A tryptophan on a β-strand, beside a largely nonpolar helix face, marks the binding site on this DUF1731 domain-containing protein from Actinomycetes. An 83-residue minibinder meets the site with two helices, two strands and their connecting loops. All structures and outcomes here are computed, and none has been confirmed by experiment.

Target sequence: MAPSRRWSPLTKVGVGSRLGTGGQYWPWIALEDEVGAIVHLATADDVSGPVNLAGPEPAVAERITRRVAEDLHRPYLFRVPAFALRAVLKDAADEMLLSNQRMEPTKLLESGYAFRYTRAEDAVDAAF

Starting binder sequence: QKSKKEKAEDLIREALKNNLGFHPFAKQIQFGPPPSVDIDKKTKNAKVSDKEGINFPKIKDKKKAKKAKELIVEGIKILLKKD

Co-folded model of the target and the binder:
Amino acid sequence: MAPSRRWSPLTKVGVGSRLGTGGQYWPWIALEDEVGAIVHLATADDVSGPVNLAGPEPAVAERITRRVAEDLHRPYLFRVPAFALRAVLKDAADEMLLSNQRMEPTKLLESGYAFRYTRAEDAVDAAF
Amino acid sequence: QKSKKEKAEDLIREALKNNLGFHPFAKQIQFGPPPSVDIDKKTKNAKVSDKEGINFPKIKDKKKAKKAKELIVEGIKILLKKD
Repeated sequence: MAPSRRWSPLTKVGVGSRLGTGGQYWPWIALEDEVGAIVHLATADDVSGPVNLAGPEPAVAERITRRVAEDLHRPYLFRVPAFALRAVLKDAADEMLLSNQRMEPTKLLESGYAFRYTRAEDAVDAAF
Repeated sequence: QKSKKEKAEDLIREALKNNLGFHPFAKQIQFGPPPSVDIDKKTKNAKVSDKEGINFPKIKDKKKAKKAKELIVEGIKILLKKD
């Protein structure tokens, strides 16, 4: 049986394993909330200026990658150290996977946008 | 016959789904620094920026990133147009 074609080569390297320490915060957002937020902001009269499009509950990377492993029915046994990620992904390792970015979407929440996916695990599950 | 909202959603979804940077989950969830959207309702124009430089594929395909921003702006203009 061929593996799912939805997975990029990048996900085969590290997703479903602990990346670095796993304690870094990853901003996340489900696609449908990204779309819905833009639509909401376009029609909201009382919102101006730049608005970050992130999910409402900050999540550490381990929480996301552990849920991916669960959804793939794989054990969560390995850690990929930061130097290995940098060797494979170059600058993207630090920019996407290793940086610690705790982000709450304050302006989006204050505008009244109602998130469809409020927990990172729910957004991960929707991908499968 | 799609509504104006549905047409705008389709354009924005296409831009985000096909032109986002890191997509470990078949383009259903994005993580990493999110895009920032700034909509000017007086001019019916929008700026979409990648404040952290990651969410659009800046690393590999500048043409795709530009197209994605254009599609998002087009969708927003549809939403802001009065009937």

Trial 1 makes Q28M/L79S in the starting design. Binder Gln28 shares a backbone hydrogen bond with target Leu31 and touches Ala127, while binder Leu79, in helix 2, rests on target Val39 and Ala42. The variant is predicted to be probably the looser binder and is set aside. The pose shifts: Met28 keeps the bond and adds target Ala126, but Ser79 only grazes the target helix, suggesting lost nonpolar cover.

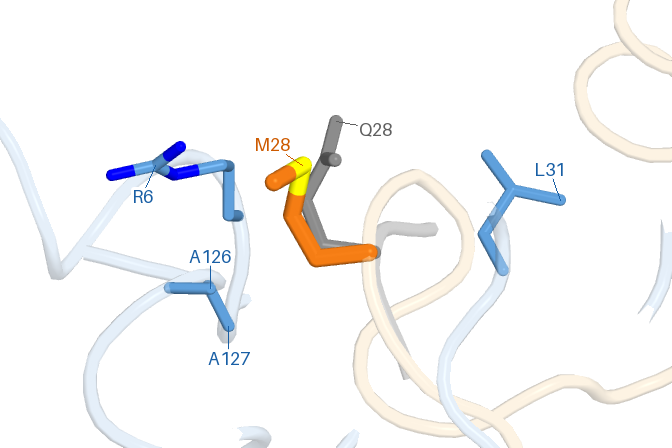
Q28M near target Leu31, Ala126 and Ala127, with the old side chain gray, the new one orange and target residues blue. Dashes in these pictures mark polar contacts in a single prediction; a bond that most other predictions lack is treated as absent in the text.

Trial 2 makes I12K/K41H. Binder Ile12, in helix 1, lies against target Val35 and Ile38, and binder Lys41 hydrogen-bonds to the backbone of target Leu41 and Ala44. With these substitutions, predicted affinity falls sharply. No reliable pose emerges. A charge on a nonpolar patch and the loss of lysine's reach are both plausible causes.

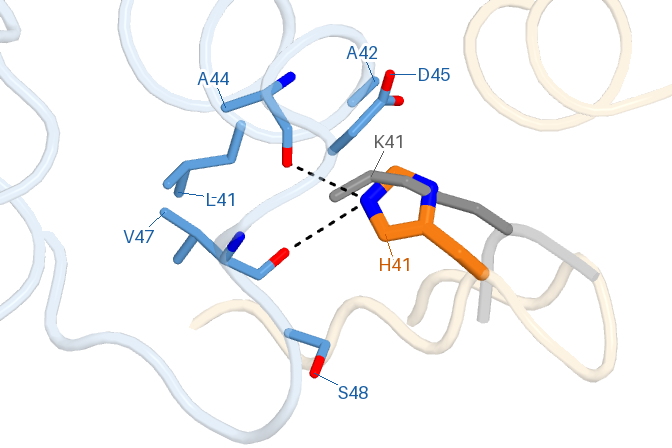
K41H near target Leu41, Ala42 and Ala44.

Trial 3 combines H23R/Q30G/I39A. In the binder, His23 has no lasting contact, Gln30 pairs with the backbone of target Ile29, and Ile39 meets target Leu41 and Ala42. The set is expected to weaken binding greatly. The binder's placement is uncertain; glycine may loosen strand 1, and alanine may leave a gap beneath strand 2.

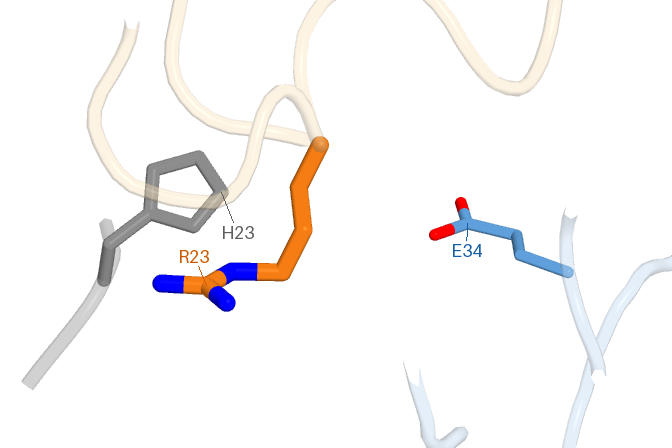
H23R near target Glu34, with the variant overlaid on the earlier pose.

Trial 4 tests L16Q/S36P/I59L. Binder Leu16 contacts target Leu31, Glu34 and Val35, binder Ser36 brushes target Pro50 through Asn52, and binder Ile59 has no regular partner. The result is modelled as a far looser binder than the running best, without a dependable pose. Proline lacks a backbone NH and could disrupt strand 2, while glutamine makes a packing position polar.

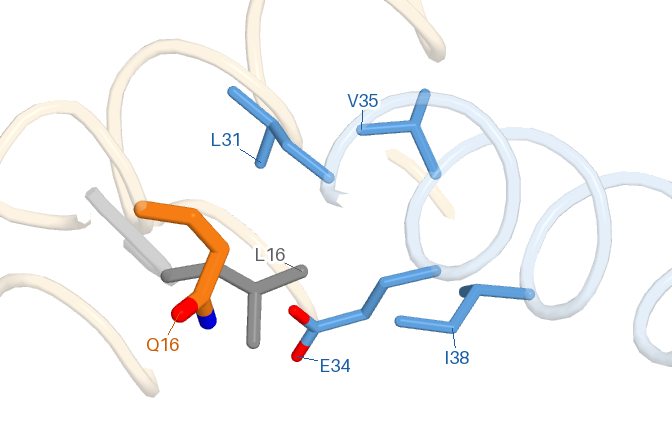
L16Q near target Leu31, Glu34, Val35 and Ile38.

Trial 5 makes I12K/I39L/E52L. Both binder isoleucines lie on the target helix, whereas binder Glu52 makes no consistent contact. When these go in, computed affinity drops steeply and the pose is unresolved. The recurrence of I12K casts suspicion on the lysine, although it is not isolated.

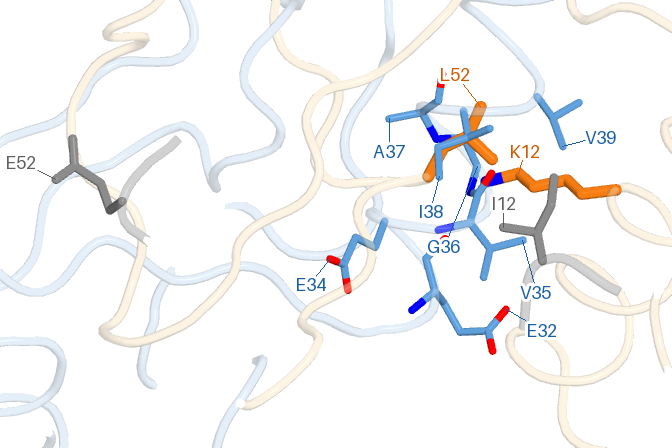
I12K and E52L overlaid on the earlier pose, with target Val35, Ile38 and Val39.

Trial 6 introduces E9D/P24E/G32L. Binder Glu9 touches target Val35, binder Pro24 has no stable partner, and binder Gly32 bonds to the backbone of target Pro27. The prediction is much weaker binding. No trustworthy pose is available, but leucine may not fit a loop shape that glycine allows.

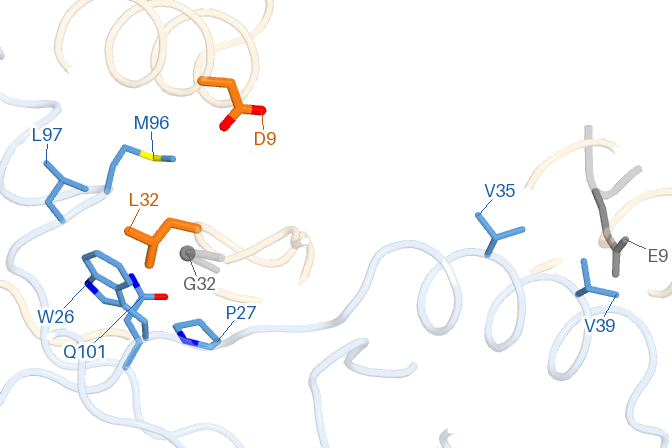
G32L and E9D, with target Trp26, Pro27, Val35 and Val39.

Trial 7 tests F22Q/Q30E/P33E. Binder Phe22 sits on target Met96 and Leu97, binder Gln30 pairs with target Ile29, and binder Pro33 touches target Gln101. The variant is predicted to bind about as tightly as the running best and is not kept. Gln22 only skims target Ser8 and Met96, and neither glutamate holds a contact. The contacts do not explain why these losses cost so little.

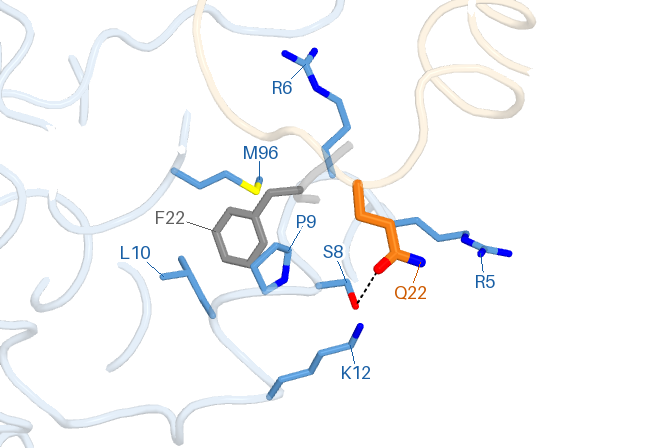
F22Q near target Ser8, Leu10 and Met96.

Trial 8 makes H23E/A26E at two binder loop positions without persistent target contacts. With this pair, predicted affinity rises, and the variant becomes the running best. Glu23 lightly touches target Arg6, Glu26 remains unengaged, and binder Ser36 gains contact with target Asn52. Attraction between the more acidic loop and the arginine may help, but neither substitution can be credited alone.

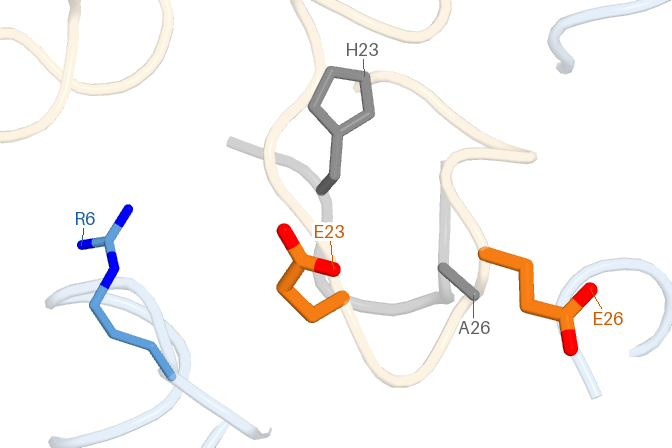
H23E and A26E with target Arg6, the old binder overlaid on the new pose.

Trial 9 introduces E9L/K58G. Binder Glu9 now contacts target Val35 and Val39, while binder Lys58 has no fixed partner. The pair is expected to weaken binding and is dropped. Leu9 retains only target Val39, Gly58 makes no lasting contact, and binder Phe56 leaves target Met96. Glycine may make that loop too flexible, though the leucine could also contribute.

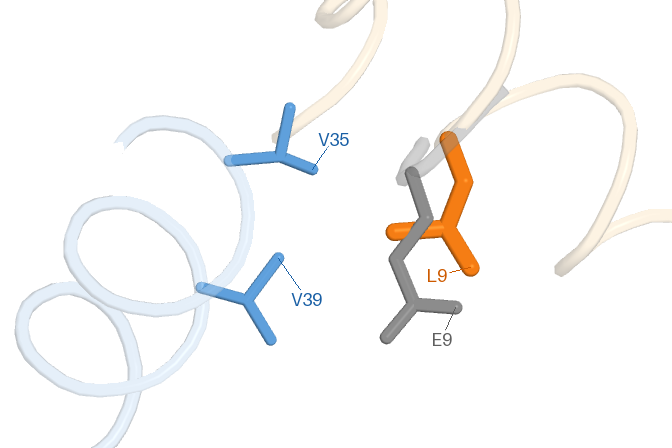
E9L beside target Val35 and Val39.

Trial 10 makes F31L/V37E, one in each strand. Binder Phe31 lies against target Trp26, Trp28 and Ile64; binder Val37 meets target Ile38 and Leu53 and bonds to the Val51 backbone. The outcome is a far looser predicted binder with no settled pose. Burying a carboxylate is probably costly, as may be removing the ring beside the tryptophans.

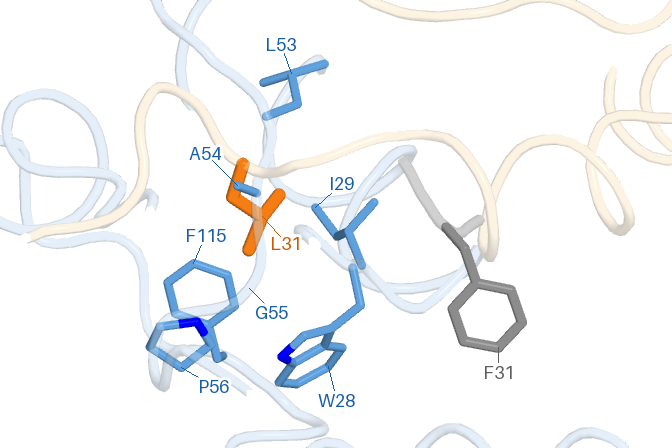
F31L overlaid on the earlier pose, with target Trp28, Ile29 and Leu53.

Trial 11 combines K5F/I12W/F31V. Binder Lys5 touches target Val39, binder Ile12 covers target Val35 and Ile38, and binder Phe31 meets the two target tryptophans. Once these are introduced, modelled affinity falls a long way. The binder cannot be placed reliably; tryptophan may crowd the helix contact, and valine may underfill the aromatic one.

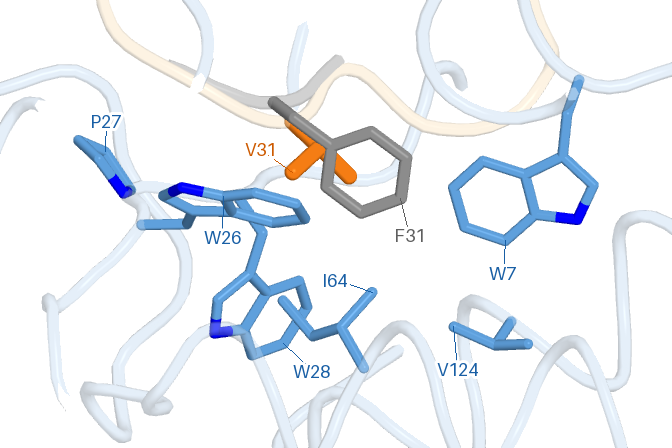
F31V near target Trp26, Trp28 and Ile64.

Trial 12 tests K27N/P35L/K58F. Binder Lys27 grazes target Leu31, binder Pro35 shares a backbone bond with target Leu53, and binder Lys58 is unengaged. The set is expected to strengthen binding and is carried forward. Asn27 and Leu35 preserve the earlier contacts, while Phe58 now rests on target Leu89. Elsewhere, binder Leu80 gains target Ala42, and binder Pro34 trades target Leu53 for Asn52. The phenylalanine's nonpolar contact is a plausible contributor, though untested alone.

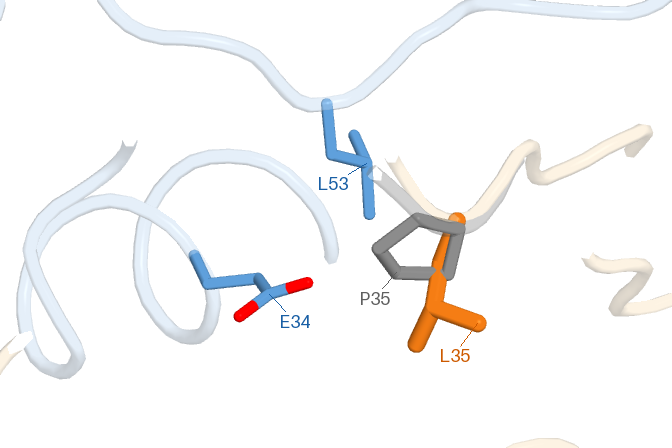
P35L near target Glu34 and Leu53.

Trial 13 makes S36W/I76K. Binder Ser36 now hydrogen-bonds to the backbone of target Val51, and binder Ile76, in helix 2, contacts target Ile38. The variant is computed to bind far more loosely than the running best. Trp36 lies on target Pro50 and Asn52 without that bond, and Lys76 only brushes target Ala42. The new packing apparently cannot replace the lost bond and nonpolar contact.

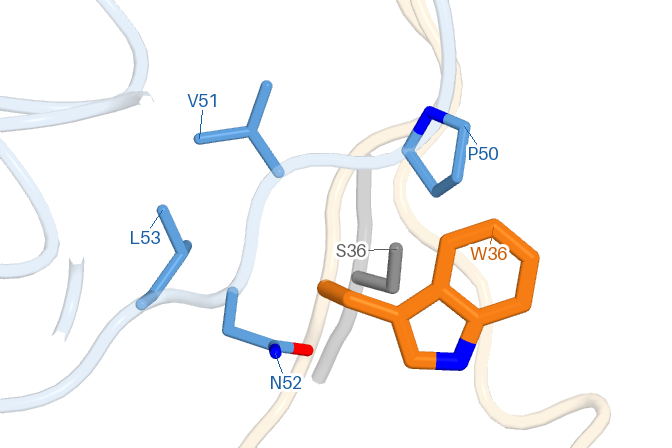
S36W near target Pro50, Val51 and Asn52.

Trial 14 introduces E23A/N27M/L35V. Binder Glu23 and Asn27 lightly touch target Arg6 and Leu31, respectively, and binder Leu35 pairs with target Leu53. With these in place, predicted affinity holds, and the running best stays. Ala23 loses the arginine, Met27 remains peripheral, and Val35 keeps the backbone bond while adding packing against target Leu53. The charge at position 23 thus seems dispensable in this combination.

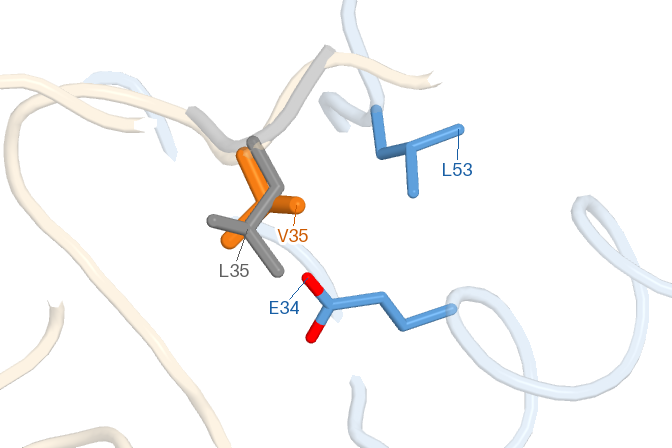
L35V near target Glu34 and Leu53.

Trial 15 tests R13N/I29F/L35W. Binder Arg13 forms a salt bridge with target Glu32 and touches Leu31 and Val35; binder Ile29 meets target Trp28 and Ala123; binder Leu35 pairs with target Leu53. Binding is expected to be essentially unchanged, and the set is not adopted. The pose shifts and the salt bridge disappears, while Phe29 reaches target Ile64 and Val68 and Trp35 keeps the backbone bond. New contacts, including binder Phe31 with target Ala123 and Val124, may offset the losses.

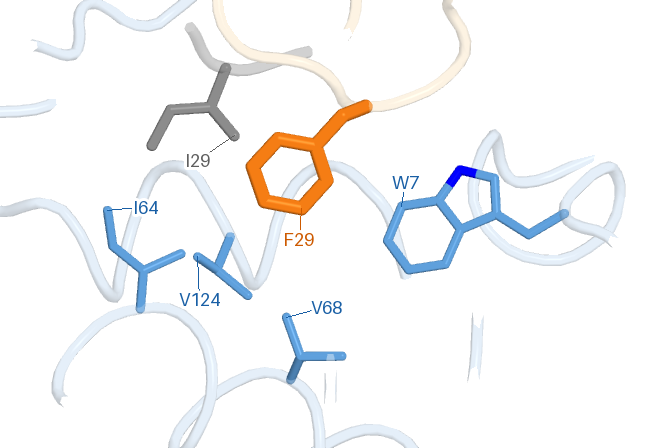
I29F near target Ile64 and Val68, the old binder overlaid on the new pose.

Trial 16 makes L35M/P57E. Binder Leu35 pairs with target Leu53, and binder Pro57 rests on target Met96. The variant is modelled as about as tight a binder as the running best, which is retained. Met35 keeps the bond and adds target Glu34, whereas Glu57 has no lasting contact. Position 35 probably tolerates varied side chains because its constant contact is through the backbone.

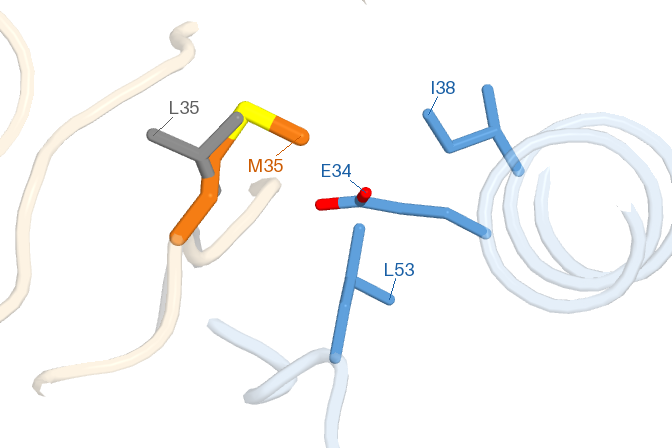
L35M near target Glu34, Ile38 and Leu53.

The best design overall comes from trial 12. It carries H23E/A26E/K27N/P35L/K58F and is predicted to bind far more tightly than the start, with a confidently modelled interface.

Final binder sequence: QKSKKEKAEDLIREALKNNLGFEPFENQIQFGPPLSVDIDKKTKNAKVSDKEGINFPFIKDKKKAKKAKELIVEGIKILLKKD

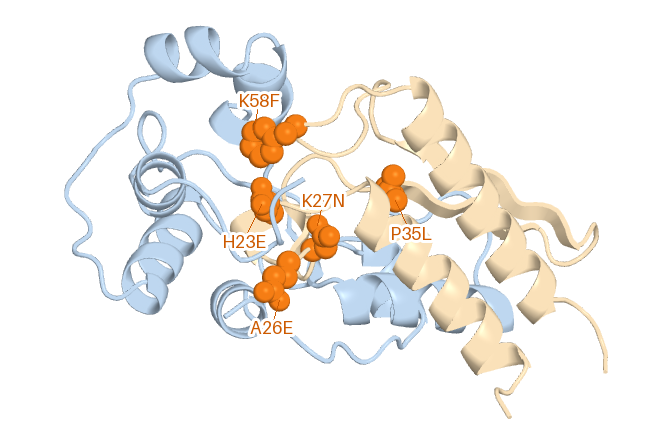
The final complex, with the target pale blue, the binder pale orange and side chains that differ from the start as orange spheres.

The predictions favor a binder that combines backbone pairing with nonpolar cover. Binder positions 28, 30 and 32 bond to target Leu31, Ile29 and Pro27, and binder positions 35 to 37 bond to target Leu53 and Val51. Aliphatic side chains at binder positions 12, 16, 39, 76 and 79 cover the target helix, binder Val37 meets target Leu53, and binder Phe31 lies against target Trp26 and Trp28. Gains accompany an acidic loop near target Arg6 and a set that places phenylalanine on target Leu89, while binder positions 27 and 35 accept variety. Because substitutions come in groups, the cautions are inferences: the predictions favor avoiding charge at binder positions 12, 37 and 76, smaller side chains at 31, bulk at 32, and proline or tryptophan in place of Ser36.